Engineer: How does a nanobody grip a patch, made mostly of loops, where water-loving carboxylates sit among aromatic rings and prolines? The target is a cupredoxin domain-containing protein from Pseudomonadota.

Target sequence: MRRLSIALLFALPFGTATAETVEVRIEKYKFVPEEIKIKAGDTVVWKSYEKRGYHTVWFKERGLPESEPMFPDESWQMKFETQGEHPYVCGPHPEMTGRVIVE

Starting nanobody: ELQLVESGGGLVQAGGSLTVSCAASGRTFDIVYMGWSRQAPGKERELVAGIIWDGRTYYADTVKGRFTISRDNAKNTLYLQMNSLKPEDTAMYYCAAKLRLPGGEIEKYWGQGTQVTVSG

Co-folded model of the target and the binder:
Amino acid sequence: MRRLSIALLFALPFGTATAETVEVRIEKYKFVPEEIKIKAGDTVVWKSYEKRGYHTVWFKERGLPESEPMFPDESWQMKFETQGEHPYVCGPHPEMTGRVIVE
Amino acid sequence: ELQLVESGGGLVQAGGSLTVSCAASGRTFDIVYMGWSRQAPGKERELVAGIIWDGRTYYADTVKGRFTISRDNAKNTLYLQMNSLKPEDTAMYYCAAKLRLPGGEIEKYWGQGTQVTVSG
């Protein structure tokens, strides 16, 4: 006589979204994509695909320090905890703009 | 090959000043960046200051306003003027340089370091 335990097994804990790492490419004097949407706890990595020169990431409106320079094939990263919009520019090229939206 | 030789480290009292230097020799023509990093015992190496070929400078927040980086291109020498020194500035100070190779690759070079010890 087999009694199937009627599926009263508690569901396993819901998996919370795992923190992710998202890449923004720097190429041809642009941040690609210019705008990204991420969750609090995620990390963004900027990587330069330029052949020459350098770029930075600077959240001026947030009052954060300018990143160190990224020469070709170099990268810089930042983890985001605060929800909202985080606009940034390249310091030496202020026309190069980007935005991180933390949901 | 590029060679980097640091000098000018030593013992100084808190509140004092010190200048460290880095002489570059060899393939100096294509240097696009020079900088100072430091490493205290048991800690990771951290950026202190940098200067780019276009003259733009960068500083760690912990040294901003106290340290000044400069470069003498005629002598291929990088300087770090350190004022208002604190015991927390005690570290081995390393010169770094980045060269752009003809293919666009960046090659990084380090010196051997010069010890700065701030007492008091």

Analyst: Every verdict on binding here comes from computed structures and interface assessments, not from experiments. Numbering runs sequentially along each chain. The starting nanobody, our current lead, has no reliable predicted placement on the target.

Engineer: What comes of V32W in CDR1 with G104V in CDR3?

Analyst: The pair is predicted to be harmful. Both substitutions add hydrophobic bulk, but neither design docks convincingly, so contacts cannot explain the decline.

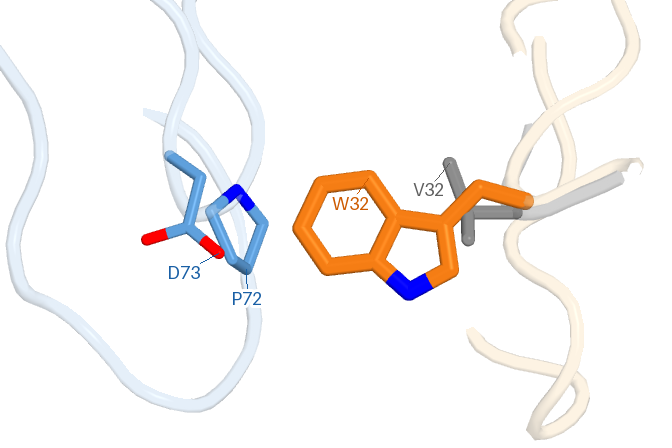
V32W near target P72 and D73, with the old binder laid onto the new pose; the old side chain is gray, the new one orange and target residues blue. Dashes in these pictures mark polar contacts in a single prediction; the discussion ignores those that don't recur across predictions.

Engineer: And I106Y in CDR3?

Analyst: It is predicted to be very helpful, and this variant becomes the current lead. A credible complex emerges, with binder Y106 resting against target F71 and P72. A flat aromatic side chain probably fits those rings better than branched isoleucine does.

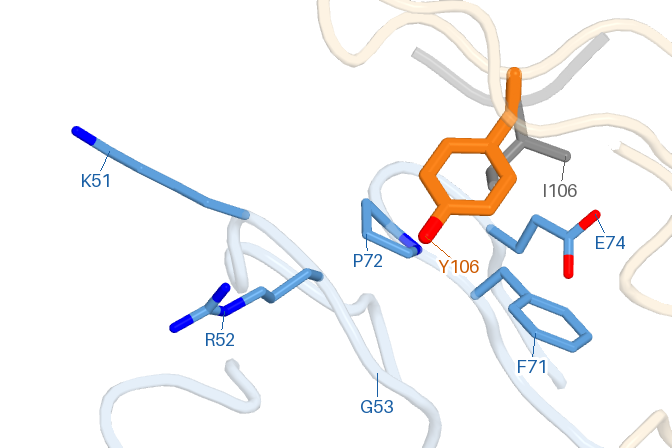
I106Y beside target F71, P72 and E74.

Engineer: What about K98Y with Y106Q, both in CDR3?

Analyst: Together they are predicted to be very harmful. In the lead, binder K98 forms a salt bridge with target E74 and touches target F71. The variant gives up that positive charge and the ring at 106, and its placement becomes uncertain. Either loss could be responsible.

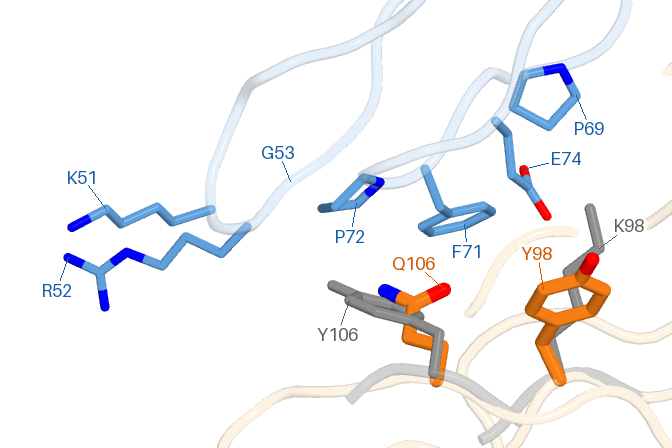
K98Y and Y106Q laid onto the earlier pose, near target P69, F71, P72 and E74.

Engineer: How does R56V in CDR2 fare?

Analyst: This substitution is predicted to be strongly harmful. Binder R56 pairs with the carboxylate of target E66 and lies against target P92, whereas the valine variant has no dependable pose. Valine likely lacks both the reach and the polar tip to engage E66.

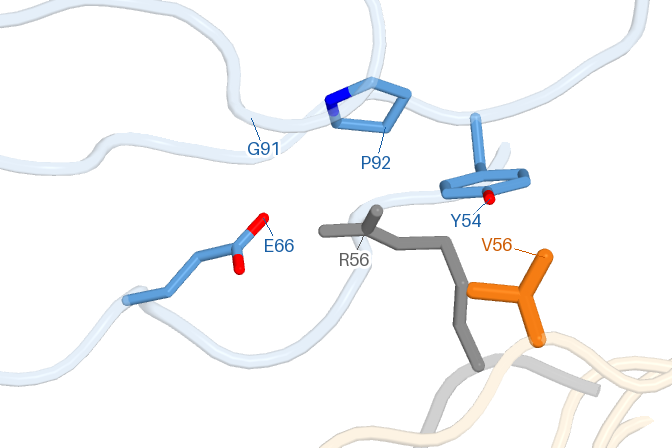
R56V among target Y54, E66, G91 and P92.

Engineer: Suppose D54E in CDR2 accompanies Y106W.

Analyst: That combination is predicted to be very harmful. Binder D54 touches and hydrogen-bonds to target Y54, while binder Y106 meets target F71 and P72. Each replacement keeps the chemical class but is larger, and the docking becomes unreliable. Size may matter at one or both positions.

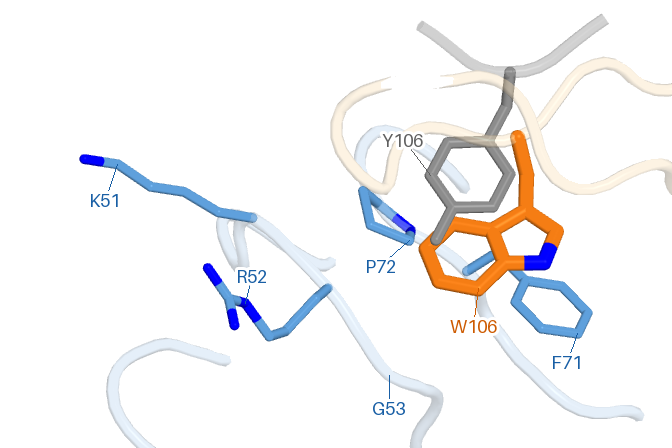
Y106W near target K51, R52, G53, F71 and P72.

Engineer: What happens with R56F and Y58K in CDR2?

Analyst: They are predicted to be severely harmful. Phenylalanine cannot reproduce arginine's salt bridge to target E66, and lysine replaces a ring that lies across target T56 and the stretch from E66 to P69. With no trustworthy pose, the two effects cannot be separated.

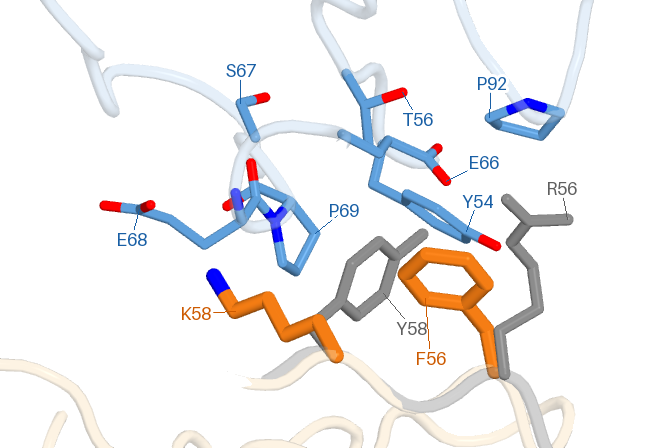
R56F and Y58K laid onto the earlier pose, near target E66, S67, E68, P69 and P92.

Engineer: And R56L by itself?

Analyst: Leucine is predicted to be very harmful, leaving the binder without a clear placement. It reaches farther than valine but still offers target E66 no polar partner, which suggests that hydrocarbon alone is insufficient here.

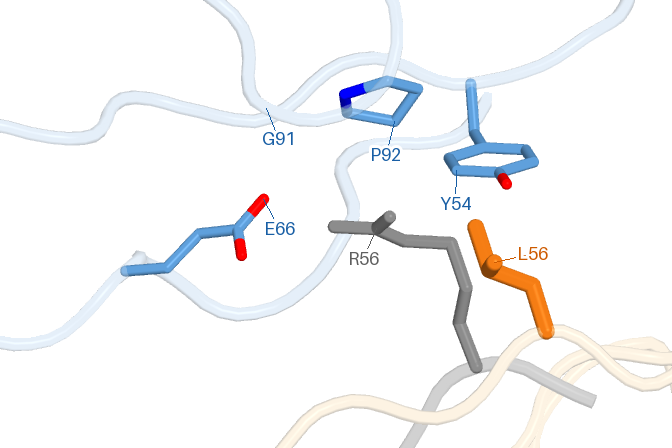
R56L with target Y54, E66, G91 and P92.

Engineer: How about D54I with Y106M?

Analyst: The variant is predicted to be strongly harmful. Isoleucine's side chain cannot hydrogen-bond to target Y54 as aspartate does, and methionine has no ring to set against target F71 and P72. Either could explain why the complex is no longer well defined. The current lead still carries only I106Y.

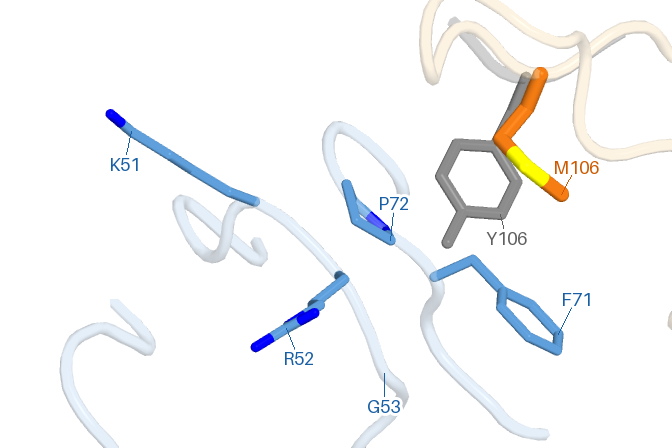
Y106M laid onto the earlier pose, near target F71 and P72.

Engineer: What does Y58M do in CDR2?

Analyst: It is predicted to be very helpful and joins the current lead. Where tyrosine spans target T56 and E66 through P69, methionine touches just P69. Contacts appear elsewhere, though: binder W53 meets target F71, and binder K98 gains a salt bridge to target E68 and a hydrogen bond to the backbone of target P69. The slimmer, flexible side chain may let the surfaces settle together more favorably.

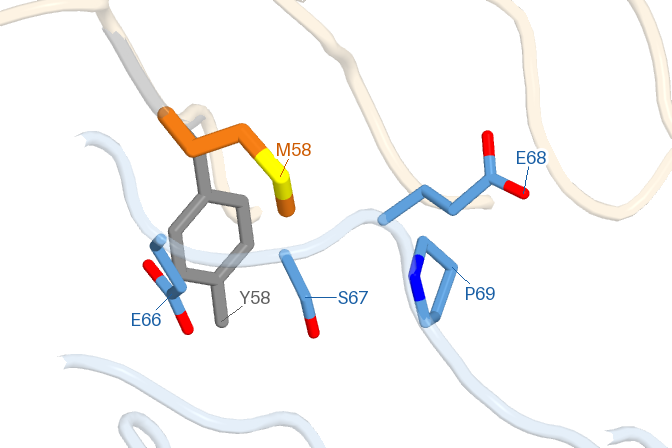
Y58M near target E66, S67, E68 and P69, with the old binder laid onto the new pose.

Engineer: What if M58Y comes with K98I?

Analyst: That is predicted to be very harmful. Tyrosine returns in place of the methionine on target P69, while isoleucine removes the amine that bridges target E68 and E74. No reliable pose remains, and both substitutions may contribute.

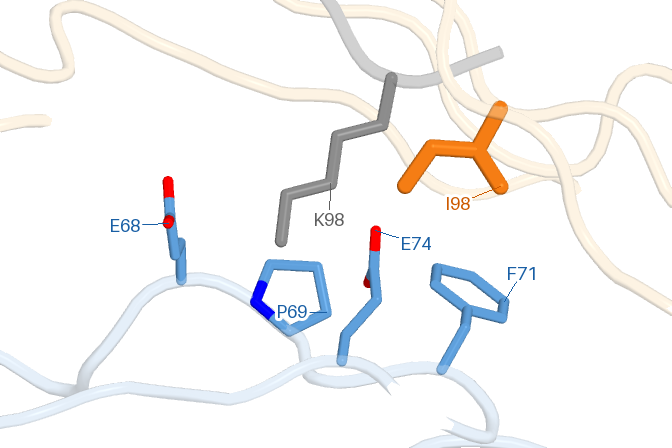
K98I among target E68, P69, F71 and E74.

Engineer: And the CDR2 neighbors W53I and D54V?

Analyst: These are predicted to be harmful. In the lead, binder W53 touches target F71 and binder D54 hydrogen-bonds to target Y54. Neither replacement keeps a consistent contact, so being hydrophobic seems insufficient to engage those nearby rings.

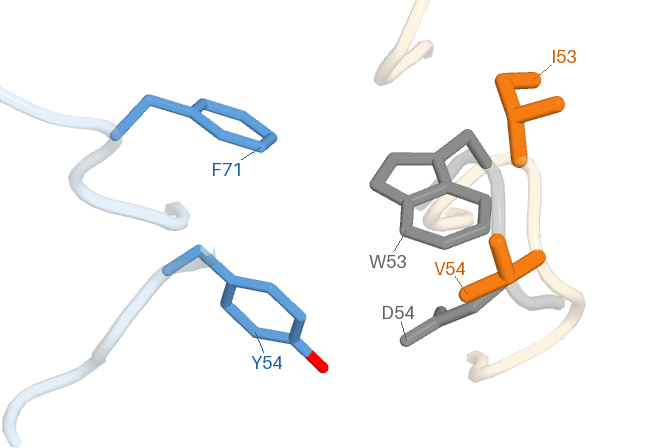
W53I and D54V near target Y54 and F71.

Engineer: In the same loop, what about I52V with R56Y?

Analyst: The pair is predicted to be helpful, and both enter the current lead. Binder V52 keeps isoleucine's contacts with target Y54 and P69. Binder Y56 trades the salt bridge to target E66 for a hydrogen bond, stays against target G91 and P92, and adds packing with target Y54 and E66. Binder W53 loses its contact with target F71. Tyrosine plausibly suits the spot by combining a broad face with a polar tip, although its effect is not isolated from that of I52V.

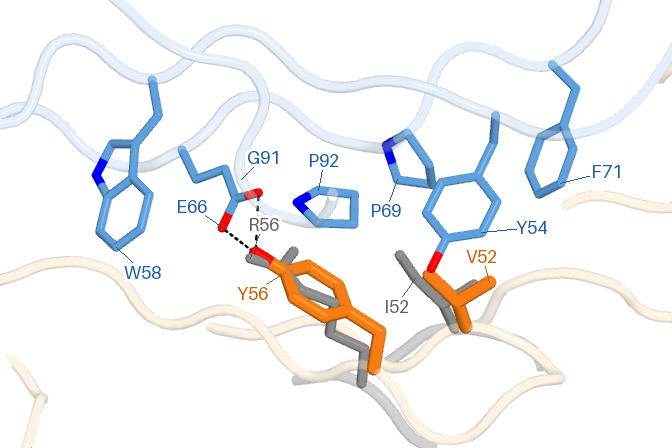
I52V and R56Y among target Y54, E66, P69, G91 and P92.

Engineer: Back in CDR3, how does K108Y compare?

Analyst: It is predicted to be harmful. The salt bridge from binder K108 to target E68 becomes a hydrogen bond from tyrosine. At this position, a full positive charge appears to serve the carboxylate better than a neutral donor.

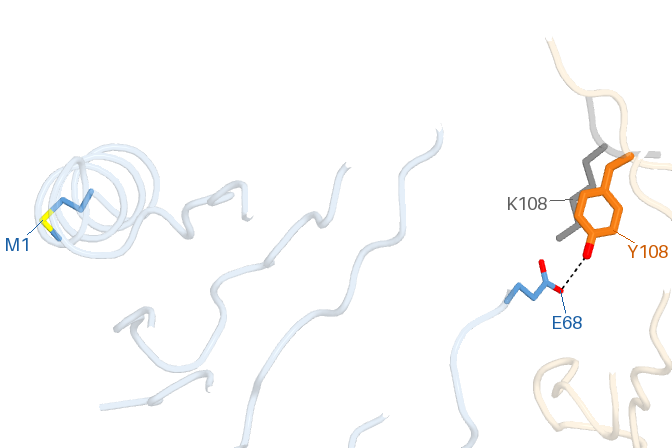
K108Y beside target M1 and E68.

Engineer: And E107M, next door?

Analyst: That one is predicted to be harmless, ranking about level with the current lead, which stays unchanged. Neither side chain maintains contact with the target, which probably explains the indifference.

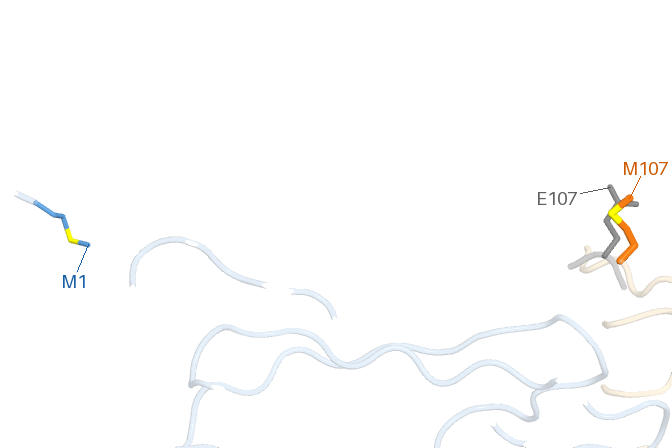
E107M with target M1.

Engineer: What does K98F do alone?

Analyst: Phenylalanine is predicted to be very harmful. It lies against target E68, P69 and F71, but forfeits lysine's salt bridges to E68 and E74 and its hydrogen bond to the P69 backbone. Binder Y33, L47 and V52 also lose their contacts with target F71, E68 and P69, respectively. Packing apparently cannot replace a cation between two carboxylates.

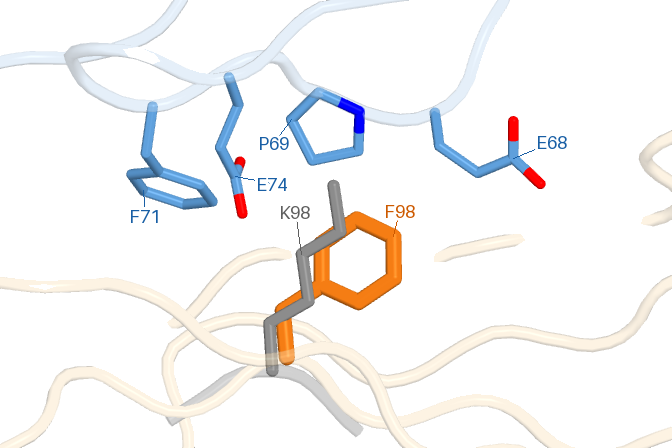
K98F among target E68, P69, F71 and E74.

Engineer: And K98R with Y33F in CDR1?

Analyst: Together they are predicted to be harmless, with no clear gain, so neither is carried forward. Binder R98 keeps both salt bridges and the backbone hydrogen bond. Binder F33 covers target E68, P69 and F71 as tyrosine does, suggesting that the hydroxyl is dispensable. Elsewhere, binder V52 and W53 gain contact with target F71, binder D61 leaves target G63, and binder Y106 exchanges packing against target P72 for a hydrogen bond to its backbone.

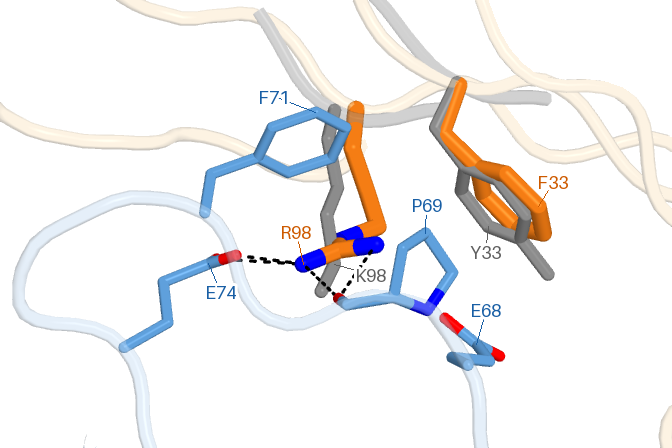
K98R and Y33F near target E68, P69, F71 and E74.

Engineer: Which design ranks highest overall?

Analyst: The one carrying I52V, R56Y, Y58M and I106Y. It ranks far above the start, and its interface is predicted with confidence.

Final sequence: ELQLVESGGGLVQAGGSLTVSCAASGRTFDIVYMGWSRQAPGKERELVAGIVWDGYTMYADTVKGRFTISRDNAKNTLYLQMNSLKPEDTAMYYCAAKLRLPGGEYEKYWGQGTQVTVSG

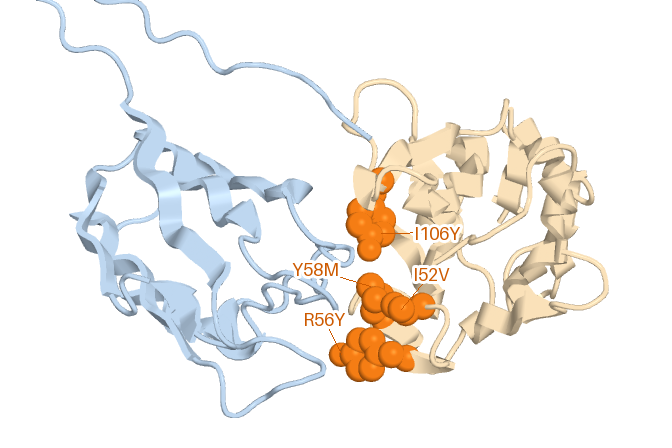
The whole final complex, with the target pale blue, the binder pale orange and side chains that differ from the start as orange spheres.

Engineer: So what does this target want from a binder?

Analyst: The predictions favor positive charge facing target E68 and E74: lysine at binder 98, or arginine as seen alongside Y33F, with lysine at 108 also engaging E68. Around target F71 they favor rings, namely tyrosine at binder 106 and tyrosine or phenylalanine at 33.

In CDR2, they favor valine or isoleucine at 52, aspartate at 54 to hydrogen-bond with target Y54, and flexible methionine at 58 against target P69. Binder 56 does best with a long, polar-tipped side chain, tyrosine or arginine, that reaches both target E66 and P92.

They argue against purely hydrophobic residues at binder 56 or 98 and tyrosine at 58 or 108. Replacing binder D54 or Y106 also looks risky, though that evidence comes from paired substitutions. Overall, the favored designs cover the target's rings and prolines while giving each contacted carboxylate a polar partner.